# Editing a minibinder against gas vesicle protein GvpU

The target was GvpU, a gas vesicle protein from Salimicrobium, and the sequence used may represent one domain of it. The site spanned a helix face, an adjoining loop and several strands, mixing hydrophobic patches with acidic side chains.

Target sequence: MDDILETYVKTANHHDFSIDLTLQMKGALVTGTLTSAYDYLSSTSHLFENGDDVSQEISEKFEEAAEGTKNQEHDHYSFIHLKDAKIYVADSATPEEGGVYWRGRLDQVDAYFLGKIEVED

Starting binder: LKVVSEVKEKIAENRNKAKGYYRLYRETGDERFKKESEFYSSLADMLEKYGLVSPEENLRWVNRVLGQ

A model of the two together, with the target as the first chain:
């Protein structure tokens, strides 16, 4: 596991820090903005908050999980979270427009650089 | 495709955060602000040391990975 990348992940989880990253994972590239587990979980919670009773229960569980990340510092992080993320396989991006919240296992990142891939005009 | 880097902007941003926290430390005497100041300064140093790679080199790597 790359100690420098893990430092960026830890910093994004516990301090006011973000940065654009591009990650290589098994021949795909994931490009987006490093964010916190809190931001990921809270954003996921909001997807469910206006639904039926079951959806609202799911939303509450995600929000509880998000709040849980604020008070805990870990020596090791298993996941990396991105916002506004796109996944490139060959010449195709998913999504084609905009971006998504995304998470992946930190130990599955083969390589990375600081920066974002964009489509040229 | 192109590669866009914000590393120079992030270095400046984090150095400004460090300056802001150091001012708070001087105003309050609260050591927690001094620790935050040192943290953001050290983060800016790390970005400067490891993060400045040319967009052209990164684009060549991107094209190699994607089979282009």
């Amino acid at each position: 596991m790359d100690d420098i990348l893990e430092t960026y992940v830890k910093t994004a989880n516990h301090h006011d820090f973000s940065i654009d990253l591009t990650l290589q994972m098994k021949g795909a590239l994931v490009t987006g903005t490093l964010t916190s587990a809190y931001d990921y979980l809270s954003s996921t919670s909001h997807l469910f908050e206006n639904g039926d009773d079951v959806s609202q229960e799911i939303s509450e569980k995600f929000e509880e999980a998000a709040e849980g990340t604020k008070n805990q510092e870990h020596d090791h992080y298993s996941f990396i979270h991105l916002k506004d993320a796109k996944i490139y396989v060959a010449d195709s991006a998913t999504p084609e427009e905009g971006g998504v919240y995304w998470r992946g296992r930190l130990d599955q990142v083969d390589a990375y650089f600081l920066g974002k891939i964009e489509v040229e005009d | 495709l192109k590669v866009v880097s914000e590393v120079k902007e992030k270095i400046a941003e984090n150095r400004n955060k460090a300056k802001g926290y150091y001012r708070l430390y001087r105003e309050t005497g609260d050591e927690r602000f001094k620790k935050e100041s040192e943290f953001y300064s050290s983060l800016a140093d790390m970005l400067e040391k490891y993060g400045l790679v040319s967009p052209e080199e990164n684009l060549r790597w991107v094209n190699r990975v994607l089979g282009q």

The 68-residue binder met this site with a short N-terminal strand and three helices. Each variant was made from the incumbent, the best design at that point, and compared with it. All structures and binding effects were computed, and none was checked by experiment.

## 1. Binder position 4

Changing Val4 to Trp weakened the modelled interaction. The strand kept its backbone hydrogen bond to target Lys116, and the indole added a hydrogen bond to target Glu118. However, binder Lys2 lost its salt bridge to that glutamate, suggesting that the large ring disturbed its neighbour.

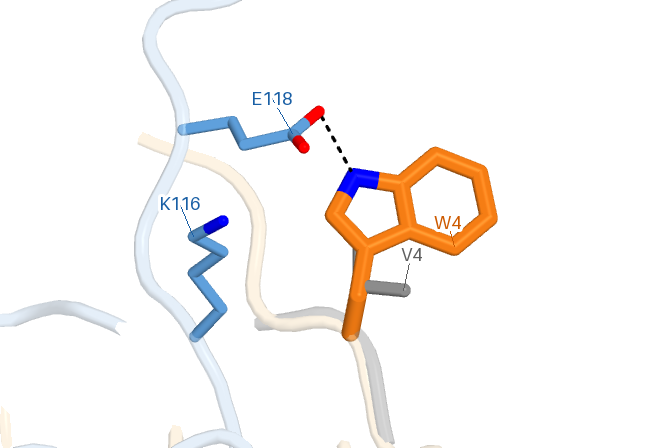
Val4 to Trp beside target Lys116 and Glu118, with the old side chain gray, the new one orange and target residues blue. Here and below, any dashes link polar atoms that lie close in one sampled model; the text goes by what most predictions agree on, which may be fewer bonds.

## 2. Binder position 6

With Glu6 to Asn, the modelled interaction grew stronger. Glu6 had bonded to the backbone of target Asp20 while holding a negative charge near its carboxylate. Asparagine kept that bond and added one to the side chain, probably replacing repulsion with attraction. This variant became the incumbent.

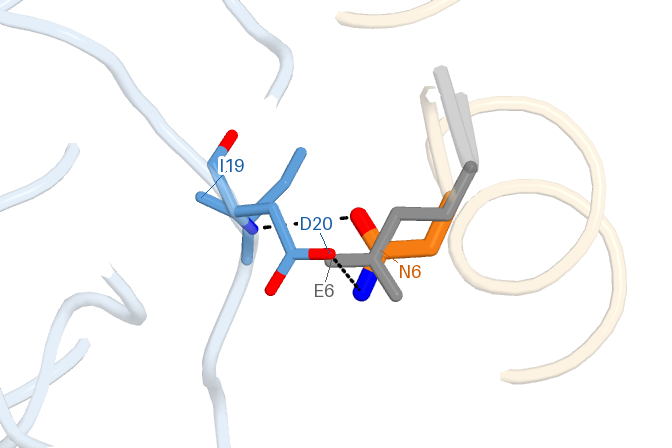
Glu6 to Asn beside target Ile19 and Asp20.

## 3. Binder position 3

Val3 to Ile left the modelled interaction about the same. The longer strand residue still lay against target Phe113 and also reached Ile117, with no evident benefit. Valine stayed.

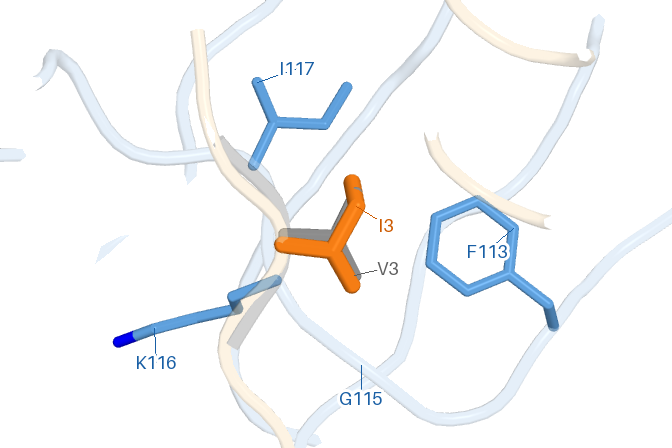
Val3 to Ile near target Phe113 and Ile117.

## 4. Binder position 47

The modelled interaction weakened with Leu47 to Met. From the second helix, leucine had touched target Tyr8 and Ile19, and methionine added Phe17. The contacts did not explain the decline, though a more flexible chain may cost more to hold in place.

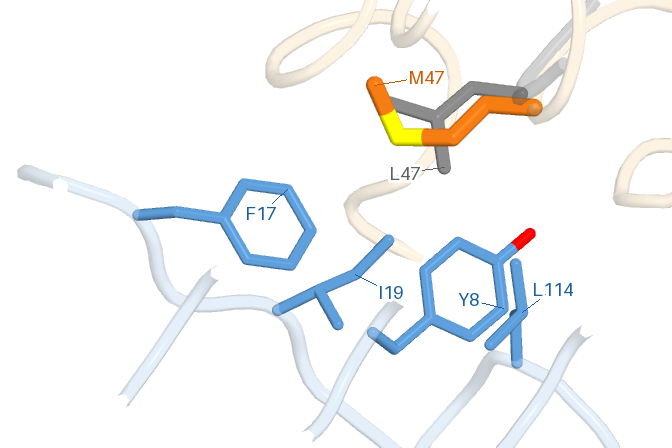
Leu47 to Met among target Tyr8, Phe17, Ile19 and Leu114.

## 5. Binder position 2

Lys2 to Leu made no clear difference to the modelled interaction. Leucine no longer rested against target Glu118, but kept the backbone hydrogen bond to it and the contact with Glu120. The strand pairing seemed to matter more than the charge, and lysine was retained.

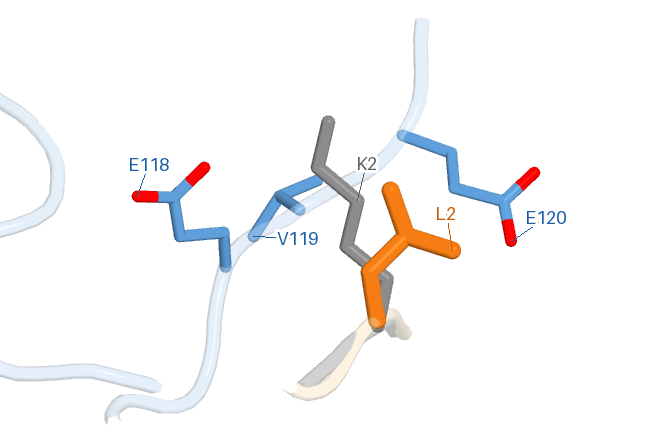
Lys2 to Leu alongside target Glu118, Val119 and Glu120.

## 6. Binder positions 1 and 65

Together, Leu1 to Phe and Val65 to Ile gave a weaker modelled interaction. Phe1 met target Tyr88, Ile117 and Val119 as leucine had, but lost a backbone hydrogen bond to Glu120. Ile65, in the third helix, kept valine's contacts with target Gln24 and Leu29. Neither larger residue found a new partner, and their effects could not be separated.

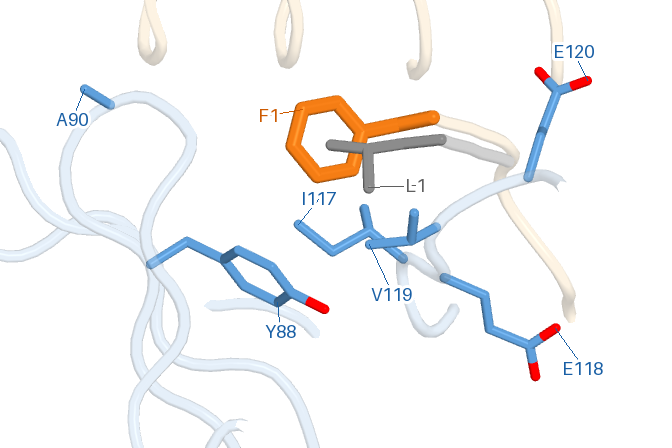
Leu1 to Phe near target Tyr88, Ile117, Val119 and Glu120.

## 7. Binder positions 50 and 66

Pairing Tyr50 to Asp with Leu66 to Pro weakened the modelled interaction. Asp50 gave up tyrosine's contact with target Ile4 and formed hydrogen bonds to target Tyr8 and Tyr112. Pro66 lost leucine's hold on target Leu29, Tyr88 and Ala90, and binder Trp61 and Val65 also slipped off Leu29. Proline may have distorted the third helix, although either edit could have contributed.

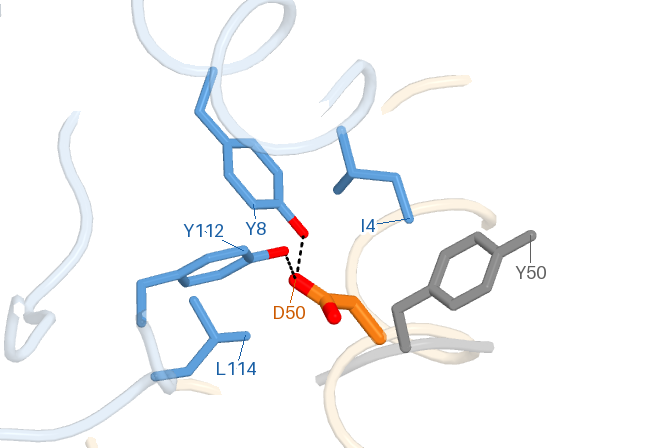
Tyr50 to Asp among target Ile4, Tyr8, Tyr112 and Leu114.

## 8. Binder position 6

Asn6 to Lys made the modelled interaction weaker. Although opposite in charge to target Asp20, lysine formed no lasting contact, and both of asparagine's hydrogen bonds disappeared. This loop position apparently needed well-placed hydrogen bonding more than a complementary charge.

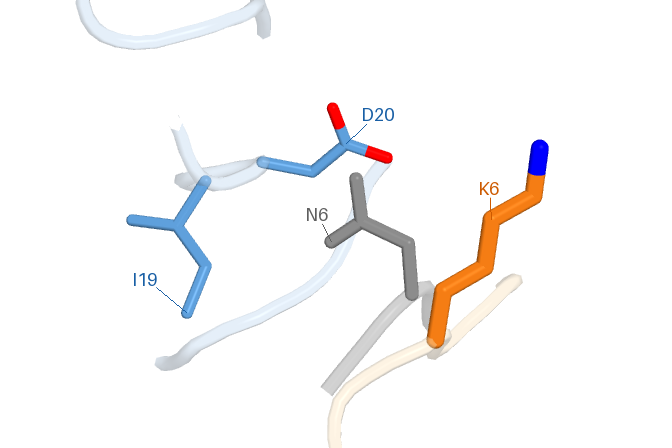
Asn6 to Lys beside target Ile19 and Asp20.

## 9. Binder positions 48 and 61

Combining Glu48 to Leu with Trp61 to Phe strengthened the modelled interaction. Position 48 had no persistent target contact in either form. Phe61 kept tryptophan's contacts with target Gln24, Leu29 and Phe113 and added Ala111. The smaller ring may have sat better, or Leu48 may have acted through the binder's fold. Neither was tested alone, and both entered the incumbent.

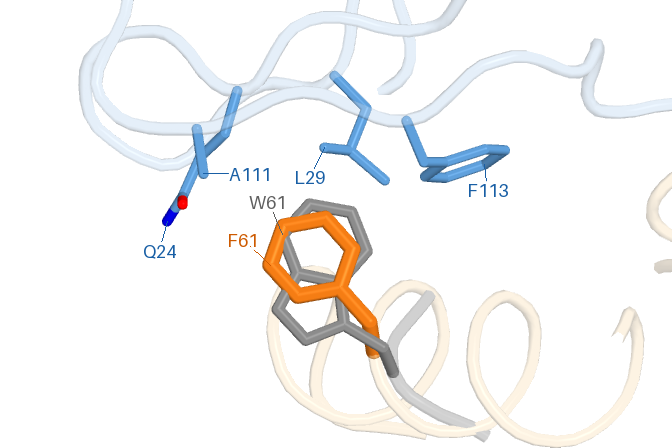
Trp61 to Phe among target Gln24, Leu29, Ala111 and Phe113.

## 10. Binder positions 58 and 66

The modelled interaction became much weaker with Asn58 to Ser and Leu66 to Ser. Position 58 still touched target Phe113, but Ser66 only grazed target Ala90 and no longer reached Leu29 or Tyr88. Uncovering this hydrophobic patch was a plausible cause, though the edits were not separated.

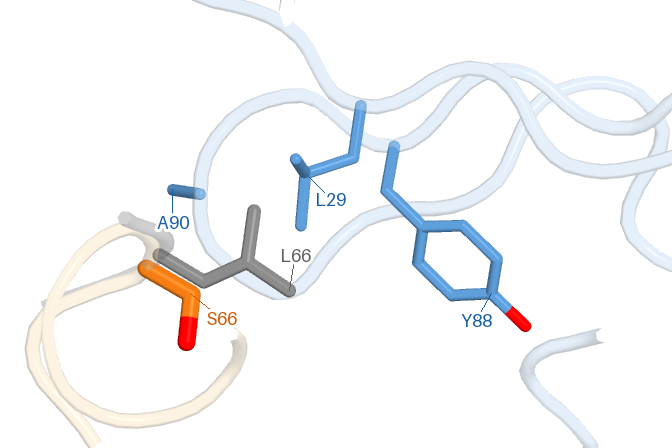
Leu66 to Ser facing target Leu29, Tyr88 and Ala90.

## 11. Binder positions 14 and 39

After Asn14 to Arg and Phe39 to Leu, the modelled interaction was essentially unchanged. Arg14, in the first helix, lay against target Phe17, which asparagine had only brushed, and bonded to the backbone of target His15 and Asp16. Meanwhile, binder Lys17 and Tyr40 lost their bonds to the Asp16 backbone, and Leu39 kept target His15 but lost Thr11. Gains and losses may have cancelled, and neither edit was kept.

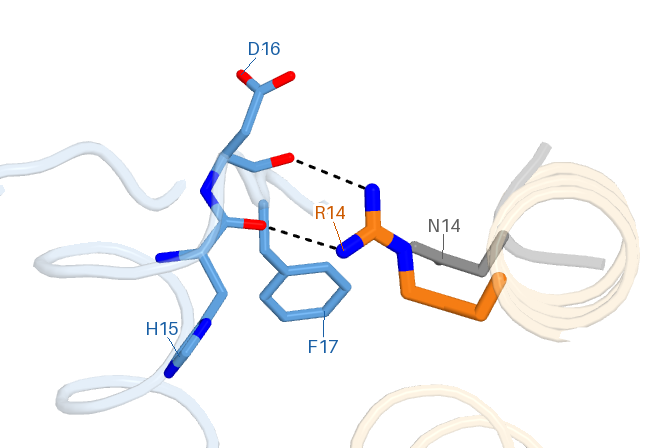
Asn14 to Arg beside target His15, Asp16 and Phe17.

## 12. Binder positions 39 and 61

A variant carrying Phe39 to Gln and Phe61 to Ser had a weaker modelled interaction. Gln39 still met target His15 but not Thr11, while Ser61 lost all of its ring's former contacts. Since the Thr11 contact had also gone in the previous variant without a net cost, position 61 was the likelier, though unproven, cause.

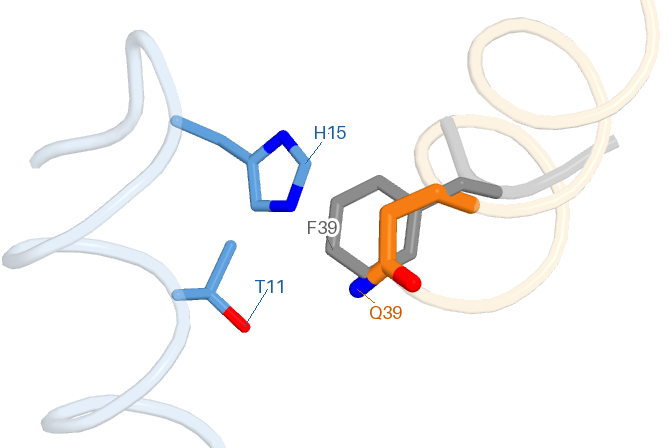
Phe39 to Gln near target Thr11 and His15.

## 13. Binder position 65

Val65 to Tyr weakened the modelled interaction. Tyrosine retained the contacts with target Gln24 and Leu29 and gained hydrogen bonds to the backbone of Met25, Gly27 and Ala28. Binder Phe61, however, lost touch with target Ala111, so the bulky ring may have shifted the helix.

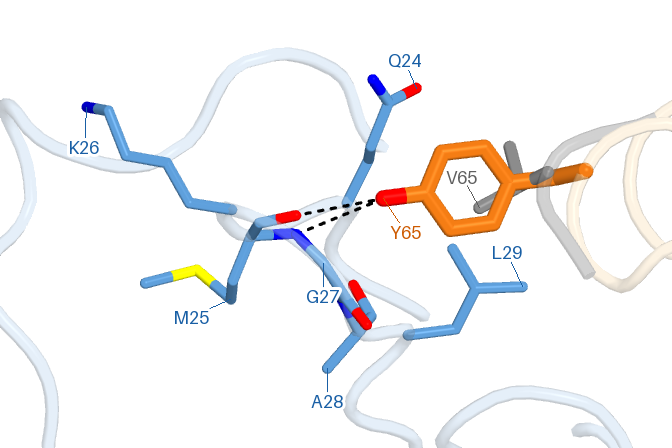
Val65 to Tyr along the target stretch from Gln24 to Leu29.

## 14. Binder position 10

With Lys10 to Glu, the modelled interaction again got weaker. Lysine had donated hydrogen bonds to the backbone and side chain of target Ser18, whereas glutamate kept only the contact with Ile19. A carboxylate cannot donate such bonds, which probably explained the loss.

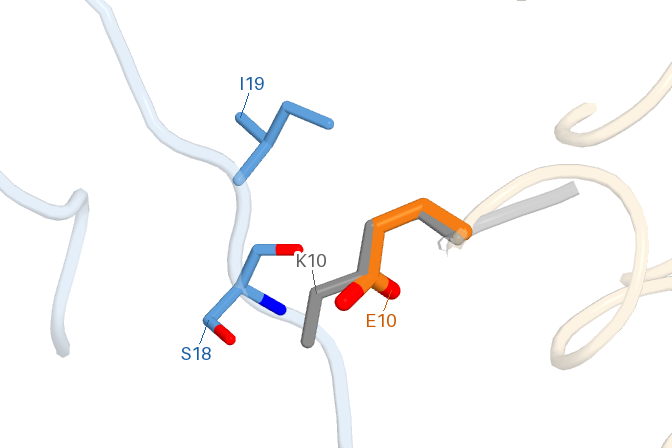
Lys10 to Glu next to target Ser18 and Ile19.

## 15. Binder positions 5 and 47

Ser5 to Thr together with Leu47 to Phe left the modelled interaction far weaker. Like serine, Thr5 only skimmed target Leu114 and Gly115. Phe47 added target Phe17 and Leu114 to leucine's contacts, but binder Asn6 lost its bond to the backbone of target Asp20. Crowding by the ring or a shift in the loop at Thr5 could have been responsible.

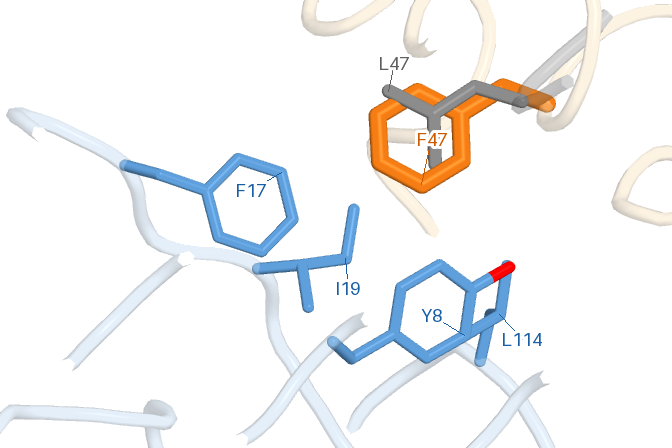
Leu47 to Phe among target Tyr8, Phe17, Ile19 and Leu114.

## 16. Binder position 58

Asn58 to Ala produced a stronger modelled interaction and was kept. Both residues touched target Phe113, but a methyl group probably suited that ring better than an amide, and alanine also favors helices. Elsewhere, binder Ser5 gained a hydrogen bond to the backbone of target Leu114, and binder Leu47 reached target Phe17.

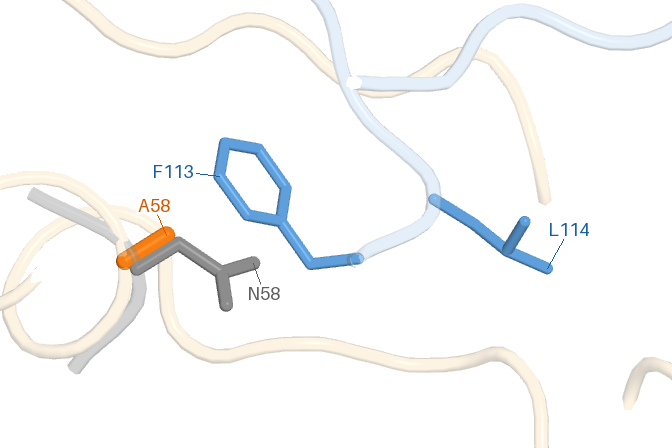
Asn58 to Ala beside target Phe113 and Leu114.

## The best design

The best design carried Glu6 to Asn, Glu48 to Leu, Asn58 to Ala and Trp61 to Phe. Its modelled interaction was much stronger than that of the starting binder, and its interface was predicted with confidence.

Final binder: LKVVSNVKEKIAENRNKAKGYYRLYRETGDERFKKESEFYSSLADMLLKYGLVSPEEALRFVNRVLGQ

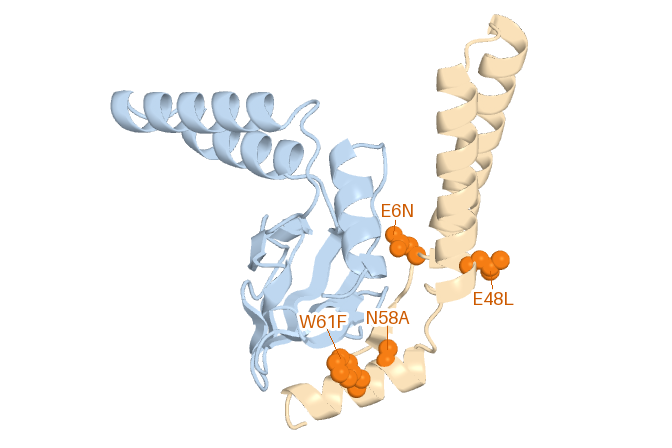
The whole final complex, with the target pale blue, the binder pale orange and side chains that differ from the start as orange spheres.

## What the predictions favored

The predictions favored a short binder strand paired through the backbone at positions 2 and 4 with target Glu118 and Lys116. Nearby, they favored hydrogen-bond donors: a neutral amide at position 6 for target Asp20 and lysine at position 10 for target Ser18.

The second helix did best with Leu47 against target Tyr8, Phe17 and Ile19. The third covered the target surface around Leu29, Tyr88 and Phe113 with nonpolar residues of matched size: Ala58, Phe61, Val62, Val65 and Leu66.

The changes to avoid were charge at position 6, acid at position 10, extra bulk at positions 4 and 65, and methionine at position 47. Phenylalanine at 47, serine at 61, and serine or proline at 66 also looked unfavorable, though each was tried only alongside another edit. Additional contacts alone did not reliably strengthen the predicted binding.